# A nanobody at the helix and strands of a DUF6968 domain

A methionine, its flexible and nonpolar side chain projecting from a helix, marks this site on a DUF6968 domain-containing protein from Rhodococcus. The binder is a nanobody, numbered sequentially like its target. All structures and outcomes here are predicted rather than measured.

Target: MDELPTFIADDIVMARTFDSPNGQVVLEVNTPRPFDAAAPEGDYCCTFRISGNMDAPYDGFGGGVDAVQALLLALAMAHEELRQTSPELTFLGETNLGLPVLNIKPDNAIEAVVSFPAP

Starting nanobody: DVQLVESGGGLVQAGGSLRLSCAASGFTGFVAVEYWGRQAPGKGREWVSGIFKLIGRIAYASSVKGRFTISRDNAKNTLYLQMNNLKPEDTALYYCVKFYVPITDDDEPGGNYEYWGQGTQVTVSS

Structure prediction before any mutation:
Amino acid sequence: MDELPTFIADDIVMARTFDSPNGQVVLEVNTPRPFDAAAPEGDYCCTFRISGNMDAPYDGFGGGVDAVQALLLALAMAHEELRQTSPELTFLGETNLGLPVLNIKPDNAIEAVVSFPAP
Amino acid sequence: DVQLVESGGGLVQAGGSLRLSCAASGFTGFVAVEYWGRQAPGKGREWVSGIFKLIGRIAYASSVKGRFTISRDNAKNTLYLQMNNLKPEDTALYYCVKFYVPITDDDEPGGNYEYWGQGTQVTVSS
């Protein structure tokens, strides 16, 4: 049985700060890594933490067949968690947080959509 | 209309067992992740166990590994958590979460792809 991966405070590969009327929220992301360090050719996880202006930090993760898929799923899950617990958040003054949203196309392909404000 | 309904919680003595159920309806896409979380009084939410369908993996928090078993009945569209050898520190509100990818490209940007149940209370007495 696999153990759930845990957030690593010393390994923040990327981060984003979001604003709300009452303070800031920070998403921190760990380096994608194998679920099992002893099997580096296996599936990957990507852990993240959401913290700041909230009662307690939220730790989650995405999983994938490699680092890229694990990262994309982690960011998409982080987006959903940010929307659900702090719906008034903005990034660069916009409610669009610039994180991926996943869809299944009619041909069963999975797409990730990221939108940016127009200049 | 997407719904998740948990059941099976209750009061049980330490060393006892419970089986939680999460019945799902209204999903029209691919469920990429299904998990049980819990929240104890005065603590943050934590993951207990999850199924990661994109990679065919099942994982457990270290505090429950060997005591809890996650499983799924596809015909009933129901997720289960078998909890054995329960301890007072397992006392919490248990909830199921599904992260799904819709099968239509007509979904509005920023749609909700993560759905939560209301939760079912588990209380373990010493």
């Amino acid at each position: 049985m696999d153990e759930l991966p845990t957030f690593i405070a010393d390994d923040i590969v990327m981060a984003r700060t979001f604003d709300s009327p009452n303070g800031q929220v920070v998403l921190e992301v760990n380096t994608p890594r194998p679920f099992d360090a002893a099997a580096p050719e296996g599936d990957y996880c990507c852990t993240f933490r959401i913290s700041g202006n909230m009662d307690a930090p939220y730790d989650g993760f995405g999983g994938g067949v490699d680092a890229v898929q694990a990262l994309l799923l982690a960011l998409a899950m982080a987006h959903e968690e940010l929307r659900q617990t702090s719906p008034e958040l903005t990034f660069l003054g916009e409610t669009n947080l610039g994180l991926p949203v996943l869809n299944i196309k009619p041909d069963n392909a999975i797409e990730a959509v990221v939108s940016f404000p127009a200049p | 209309d997407v719904q998740l309904v948990e059941s099976g919680g209750g009061l049980v003595q330490a060393g006892g067992s419970l089986r939680l159920s999460c019945a799902a309806s209204g999903f029209t896409g691919f469920v990429a992740v299904e998990y049980w979380g819990r929240q104890a009084p005065g603590k943050g939410r934590e993951w207990v166990s999850g199924i990661f369908k994109l990679i065919g993996r099942i994982a457990y928090a270290s505090s429950v590994k060997g005591r809890f078993t996650i499983s799924r009945d596809n015909a009933k569209n129901t997720l289960y958590l078998q909890m054995n050898n329960l301890k007072p520190e397992d006392t919490a509100l248990y909830y199921c979460v599904k992260f799904y990818v819709p099968i239509t490209d007509d979904d509005e940007p920023g749609g909700n792809y993560e759905y939560w149940g209301q939760g079912t209370q588990v209380t373990v007495s010493s």

Each round is compared with the best design so far, called the reference. Mutations are always in the binder.

## The helix face and the target's Tyr58

Round 1 changes valine 33 to proline in CDR1. Owing to this mutation, the modelled complex weakens. Valine rests against the target's Met77, whereas the variant has no reliable pose. Proline restricts the backbone and removes its amide hydrogen, which may disturb this nonpolar contact.

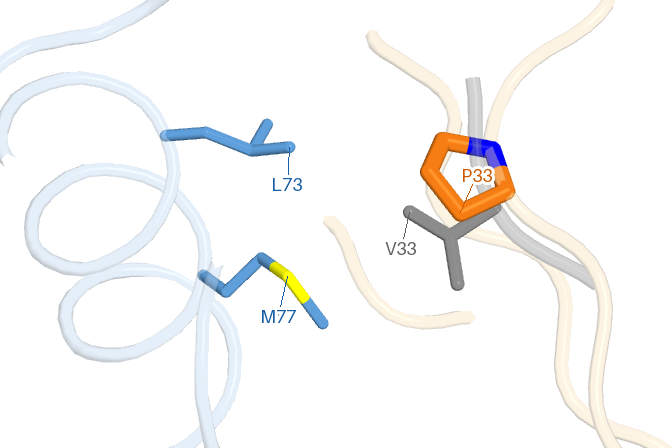
Valine 33 to proline, overlaid on the earlier pose near the target's Leu73 and Met77, with the old side chain gray, the new orange and target residues blue. Here and below, any dashes link polar atoms that lie close in one sampled model; only those that persist from model to model count as bonds in the text.

Round 2 evaluates phenylalanine 99 to leucine in CDR3, which hurts predicted binding. The ring spans the target's Leu73, Ala76, Met77, Glu80 and Leu102. The variant cannot be placed confidently, but leucine is probably too small to cover that patch.

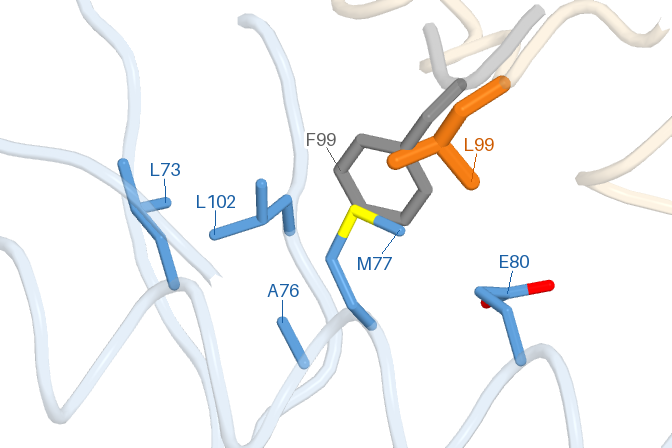
Phenylalanine 99 to leucine beside the target's Leu73, Ala76, Met77, Glu80 and Leu102.

In round 3, the likely effect of tyrosine 35 to valine is weaker computed binding. Tyrosine hydrogen-bonds to the target's Tyr58. Valine has neither its reach nor its hydroxyl, and the pose becomes uncertain.

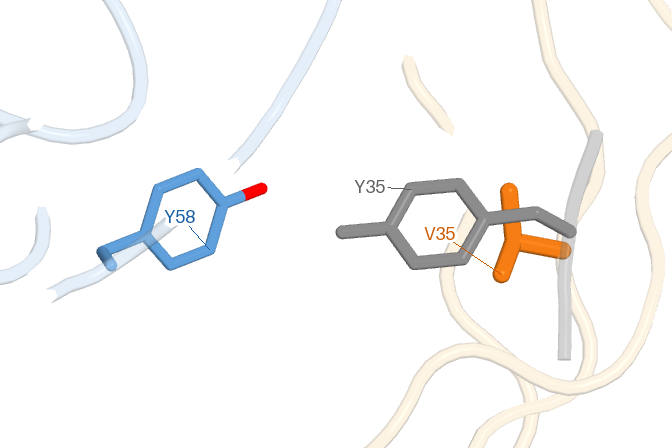
Tyrosine 35 to valine near the target's Tyr58.

Round 4 combines tyrosine 35 to phenylalanine with glycine 111 to alanine. The variant's affinity is estimated to be lower than the reference's, and no dependable pose emerges. Phenylalanine keeps the ring but lacks the hydroxyl for bonding to the target's Tyr58. That fits round 3, although replacing the glycine, which only grazes the target's Glu80, may also contribute.

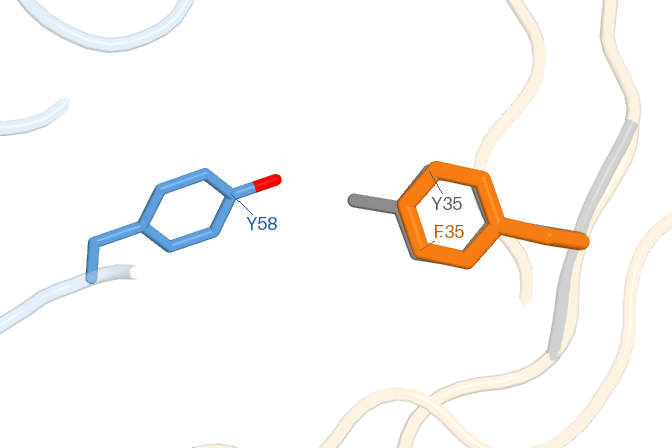
Tyrosine 35 to phenylalanine, overlaid on the earlier pose beside the target's Tyr58.

## The CDR3 backbone and the acidic patches

What proline 102 to leucine does in round 5 is boost predicted binding greatly, and it is carried forward. Both residues form a backbone hydrogen bond with the target's Ile104. Elsewhere, the binder's Gly111 and Asn112 gain hydrogen bonds to the target's Asn103 and Glu80, respectively, while Trp116 of the binder loses one to the target's Gln84. Removing proline's constraint may let CDR3 settle along the strand.

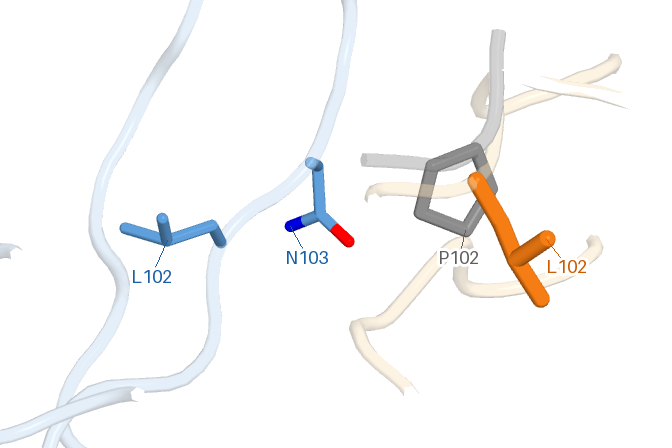
Proline 102 to leucine near the target's Leu102 and Asn103.

Round 6 pairs valine 33 to alanine with arginine 57 to valine. Owing to these mutations, the modelled complex weakens sharply. Alanine no longer reaches the target's Met77. Valine 57 still touches the target's Phe35 but forfeits arginine's salt bridges to Asp2 and Asp43. Either loss could be responsible.

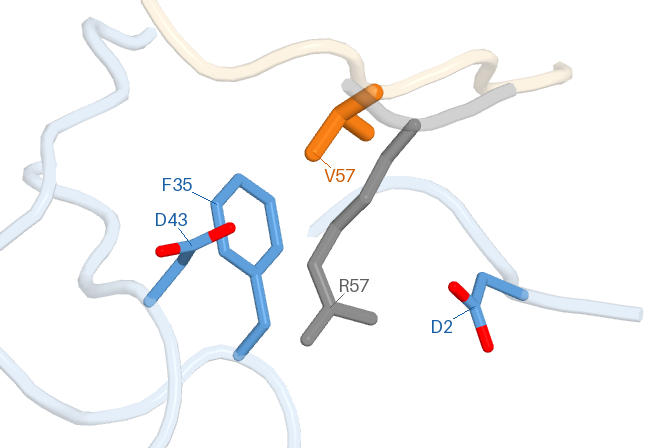
Arginine 57 to valine near the target's Asp2, Phe35 and Asp43.

Round 7 evaluates tyrosine 113 to proline, which badly hurts predicted binding. In the reference, tyrosine only brushes the target's Glu80 and Arg83, and proline actually makes firmer contact with Glu80. The binder's Asn112 loses its bond to that glutamate, but a distorted loop backbone may be the larger problem.

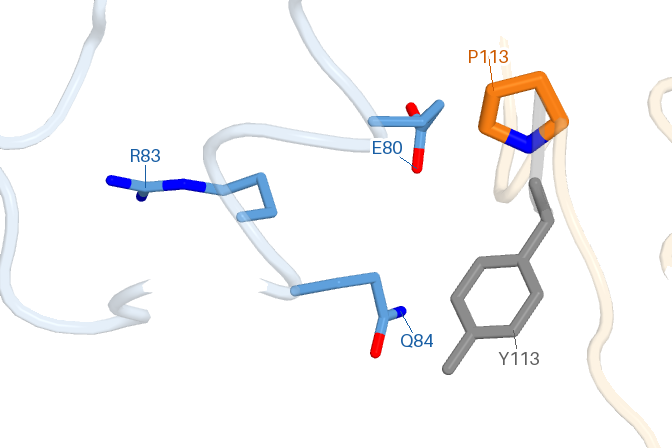
Tyrosine 113 to proline near the target's Glu80, Arg83 and Gln84.

## The strand around the target's Ile104

In round 8, the likely effect of threonine 104 to valine is stronger computed binding, and this variant becomes the reference. Exchanging a hydroxyl for a methyl preserves the backbone bond to the target's Ile104 and adds contact with its Asn103 and Lys105, plausibly through their carbon atoms. The binder's Asn112 again loses its bond to the target's Glu80, so that bond appears dispensable.

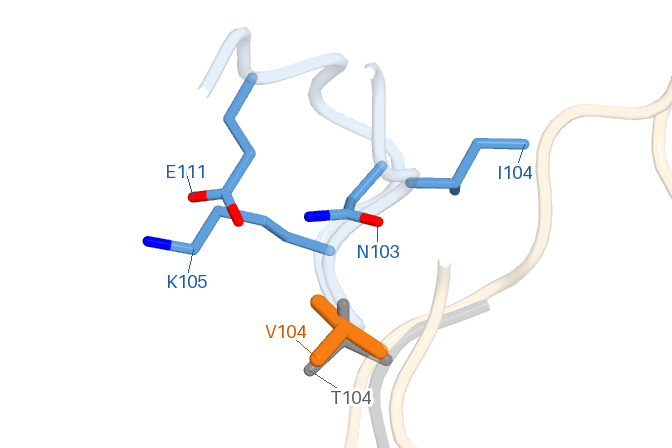
Threonine 104 to valine beside the target's Asn103, Ile104, Lys105 and Glu111.

Round 9 returns leucine 102 to proline. This variant's affinity is estimated to be far below the reference's. The backbone bond to the target's Ile104 persists, so the contacts do not explain the drop, though it agrees with round 5.

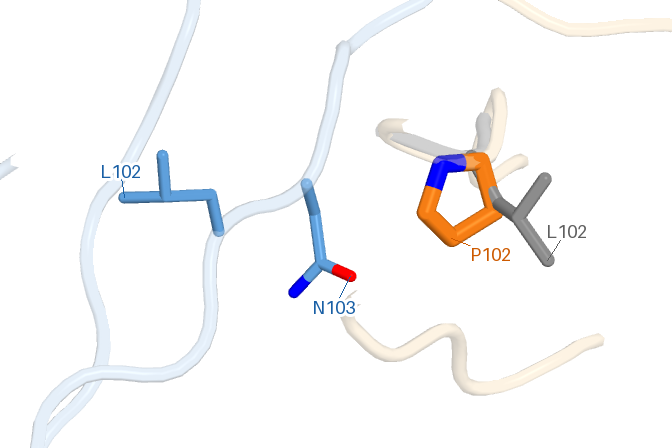
Leucine 102 to proline near the target's Leu102 and Asn103.

What isoleucine 103 to serine and asparagine 112 to serine do in round 10 is improve predicted binding, and both are kept. Serine 103 gives up most of isoleucine's contact with the target's Ile104. Serine 112 sheds asparagine's contacts with the target's Glu80 and Val101, but retains the hydrogen bond to the backbone of its Leu102 and adds a second, between the main chains. The binder's Phe99 also gains contact with that leucine. Closer backbone pairing may explain the gain, but neither mutation is tested alone.

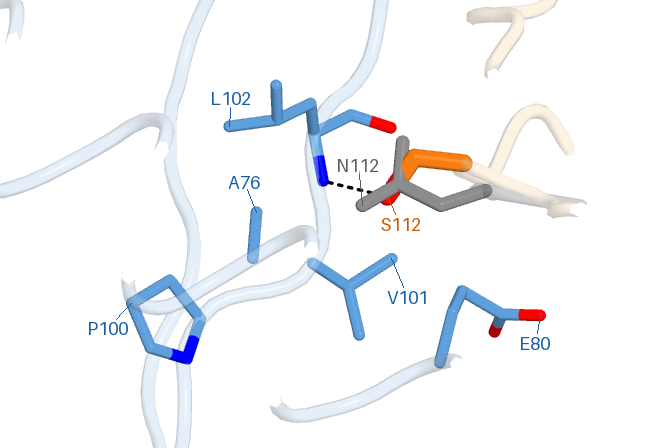
Asparagine 112 to serine near the target's Glu80, Val101 and Leu102.

Round 11 changes proline 109 to asparagine. With this mutation, the modelled complex holds about as well as before, and the reference stands. Both residues merely skim the target's Asn103, suggesting that this position contributes little.

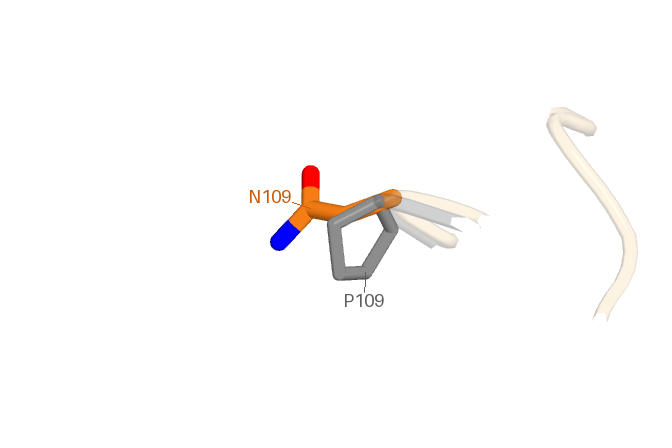
Proline 109 to asparagine, with no target residue close enough to be drawn.

## The nonpolar contacts and the flank of CDR3

Round 12 evaluates valine 33 to phenylalanine with isoleucine 55 to phenylalanine, which greatly hurts predicted binding. Position 33 still meets the target's Met77. Position 55, in CDR2, keeps the target's Phe35 and Gly63 but trades Asp43 and Gly64 for Phe61. The binder's Phe99 loses the target's Leu73, hinting that one or both larger rings push the helix contacts out of place.

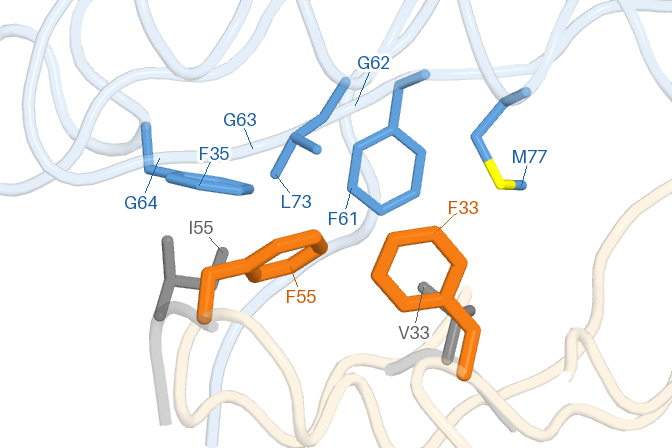
Isoleucine 55 and valine 33 to phenylalanine, near the target's Phe35, Phe61, Gly63, Leu73 and Met77.

In round 13, the likely effect of leucine 102 to proline with glutamate 114 to leucine is little change in computed binding, and neither is kept. Position 102 retains its backbone bond to the target's Ile104. Leucine 114 removes a negative charge beside the target's Glu81 but loses a backbone bond to Glu80. Proline's earlier penalty is absent, perhaps offset by this mutation or softened by the serines now in the loop.

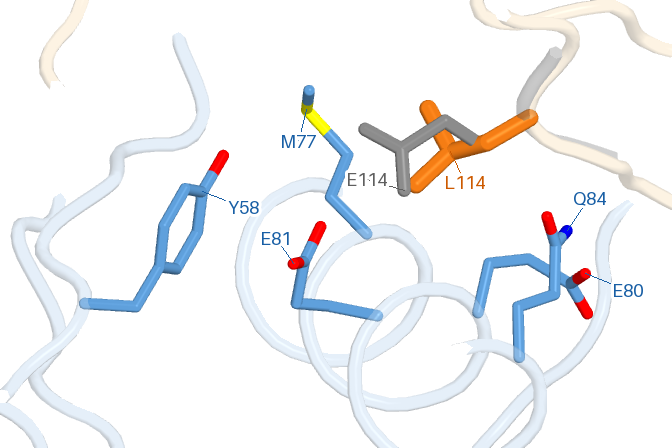
Glutamate 114 to leucine near the target's Glu80, Glu81 and Gln84.

Round 14 combines glycine 29 to arginine with glycine 111 to arginine. Affinity is estimated to be far lower than the reference's. Glycine 29 lies marginally against the target's Ile104, and glycine 111 bonds through its backbone to the target's Asn103. Neither arginine finds a lasting partner. The lost bond or reduced loop freedom could be the cause.

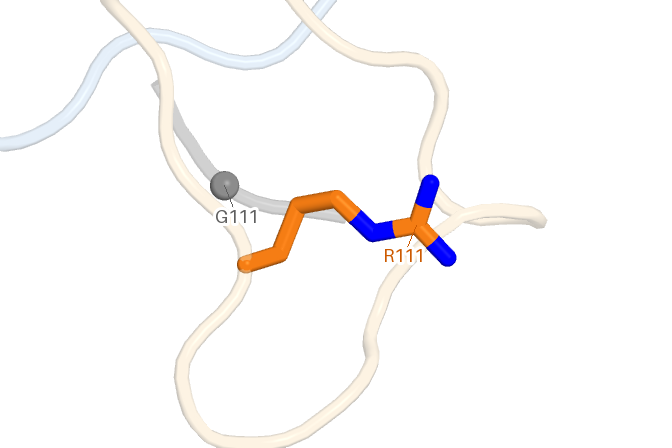
Glycine 111 to arginine, with the old binder overlaid on the new pose and no target residue close enough to be drawn.

What glutamate 114 to leucine does alone, in round 15, is leave predicted binding about as it was, and the reference stays. Leucine preserves the backbone bonds to the target's Glu80 and Gln84 and the contact with Glu81. Removing the like charge brings no evident benefit, so charge relief alone is a poor explanation for round 13.

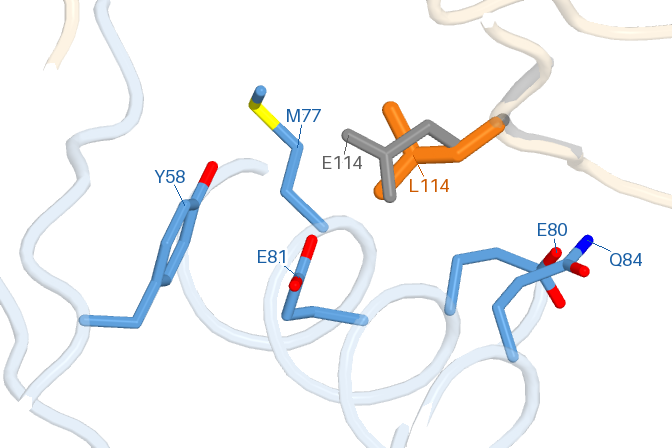
Glutamate 114 to leucine beside the target's Met77, Glu80, Glu81 and Gln84.

Round 16 pairs glycine 111 to proline with tyrosine 113 to serine. Owing to these mutations, the modelled complex weakens severely. Serine gains a backbone bond to the target's Glu80, which tyrosine scarcely touches. However, proline loses glycine's bond to the target's Asn103, and the binder's Ser112, between the two mutations, loses its hold on the target's Leu102. The strand pairing appears to come undone.

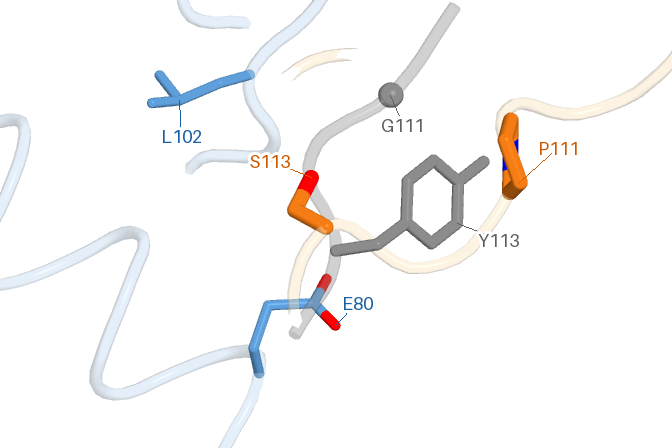
Glycine 111 to proline and tyrosine 113 to serine near the target's Glu80 and Leu102, with the old binder overlaid on the new pose.

## The whole interface

The best design comes from round 10 and carries proline 102 to leucine, isoleucine 103 to serine, threonine 104 to valine and asparagine 112 to serine. It has a confidently modelled interface and is predicted to bind far better than the start.

Final nanobody: DVQLVESGGGLVQAGGSLRLSCAASGFTGFVAVEYWGRQAPGKGREWVSGIFKLIGRIAYASSVKGRFTISRDNAKNTLYLQMNNLKPEDTALYYCVKFYVLSVDDDEPGGSYEYWGQGTQVTVSS

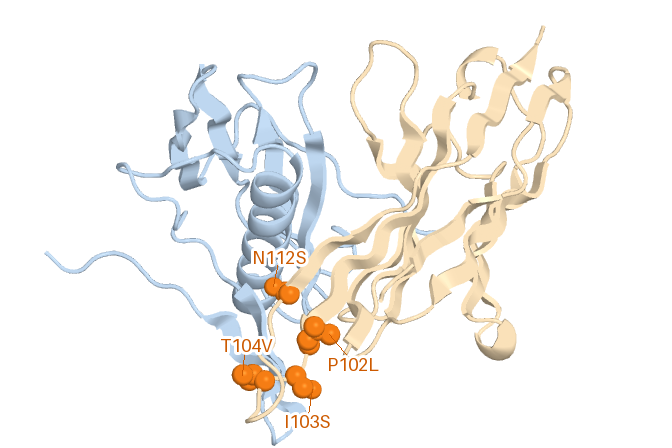
The final complex, with the target pale blue, the binder pale orange and the changed side chains as orange spheres.

The predictions favor a CDR3 that pairs with the target's strand from Leu102 to Ile104 through binder positions 102, 104, 111 and 112. Valine suits 104, and the two serines help as a pair. Leucine is the safer choice at 102, although its advantage depends on context.

Against the helix, they favor the binder's broad Phe99 and compact Val33. Its Tyr35 supplies a hydrogen bond to the target's Tyr58, Ile55 covers the target's Gly63 and Gly64, and Arg57 answers the target's Asp2 and Asp43. The binder's Trp47 and Tyr60 add framework contacts, untested by mutation, while positions 109 and 114 tolerate the changes tried.

The predictions discourage proline at binder positions 33 and 113 and smaller side chains at 35 and 99. They also argue against enlarging 33 and 55 together or replacing Gly111, though that evidence comes only from paired mutations.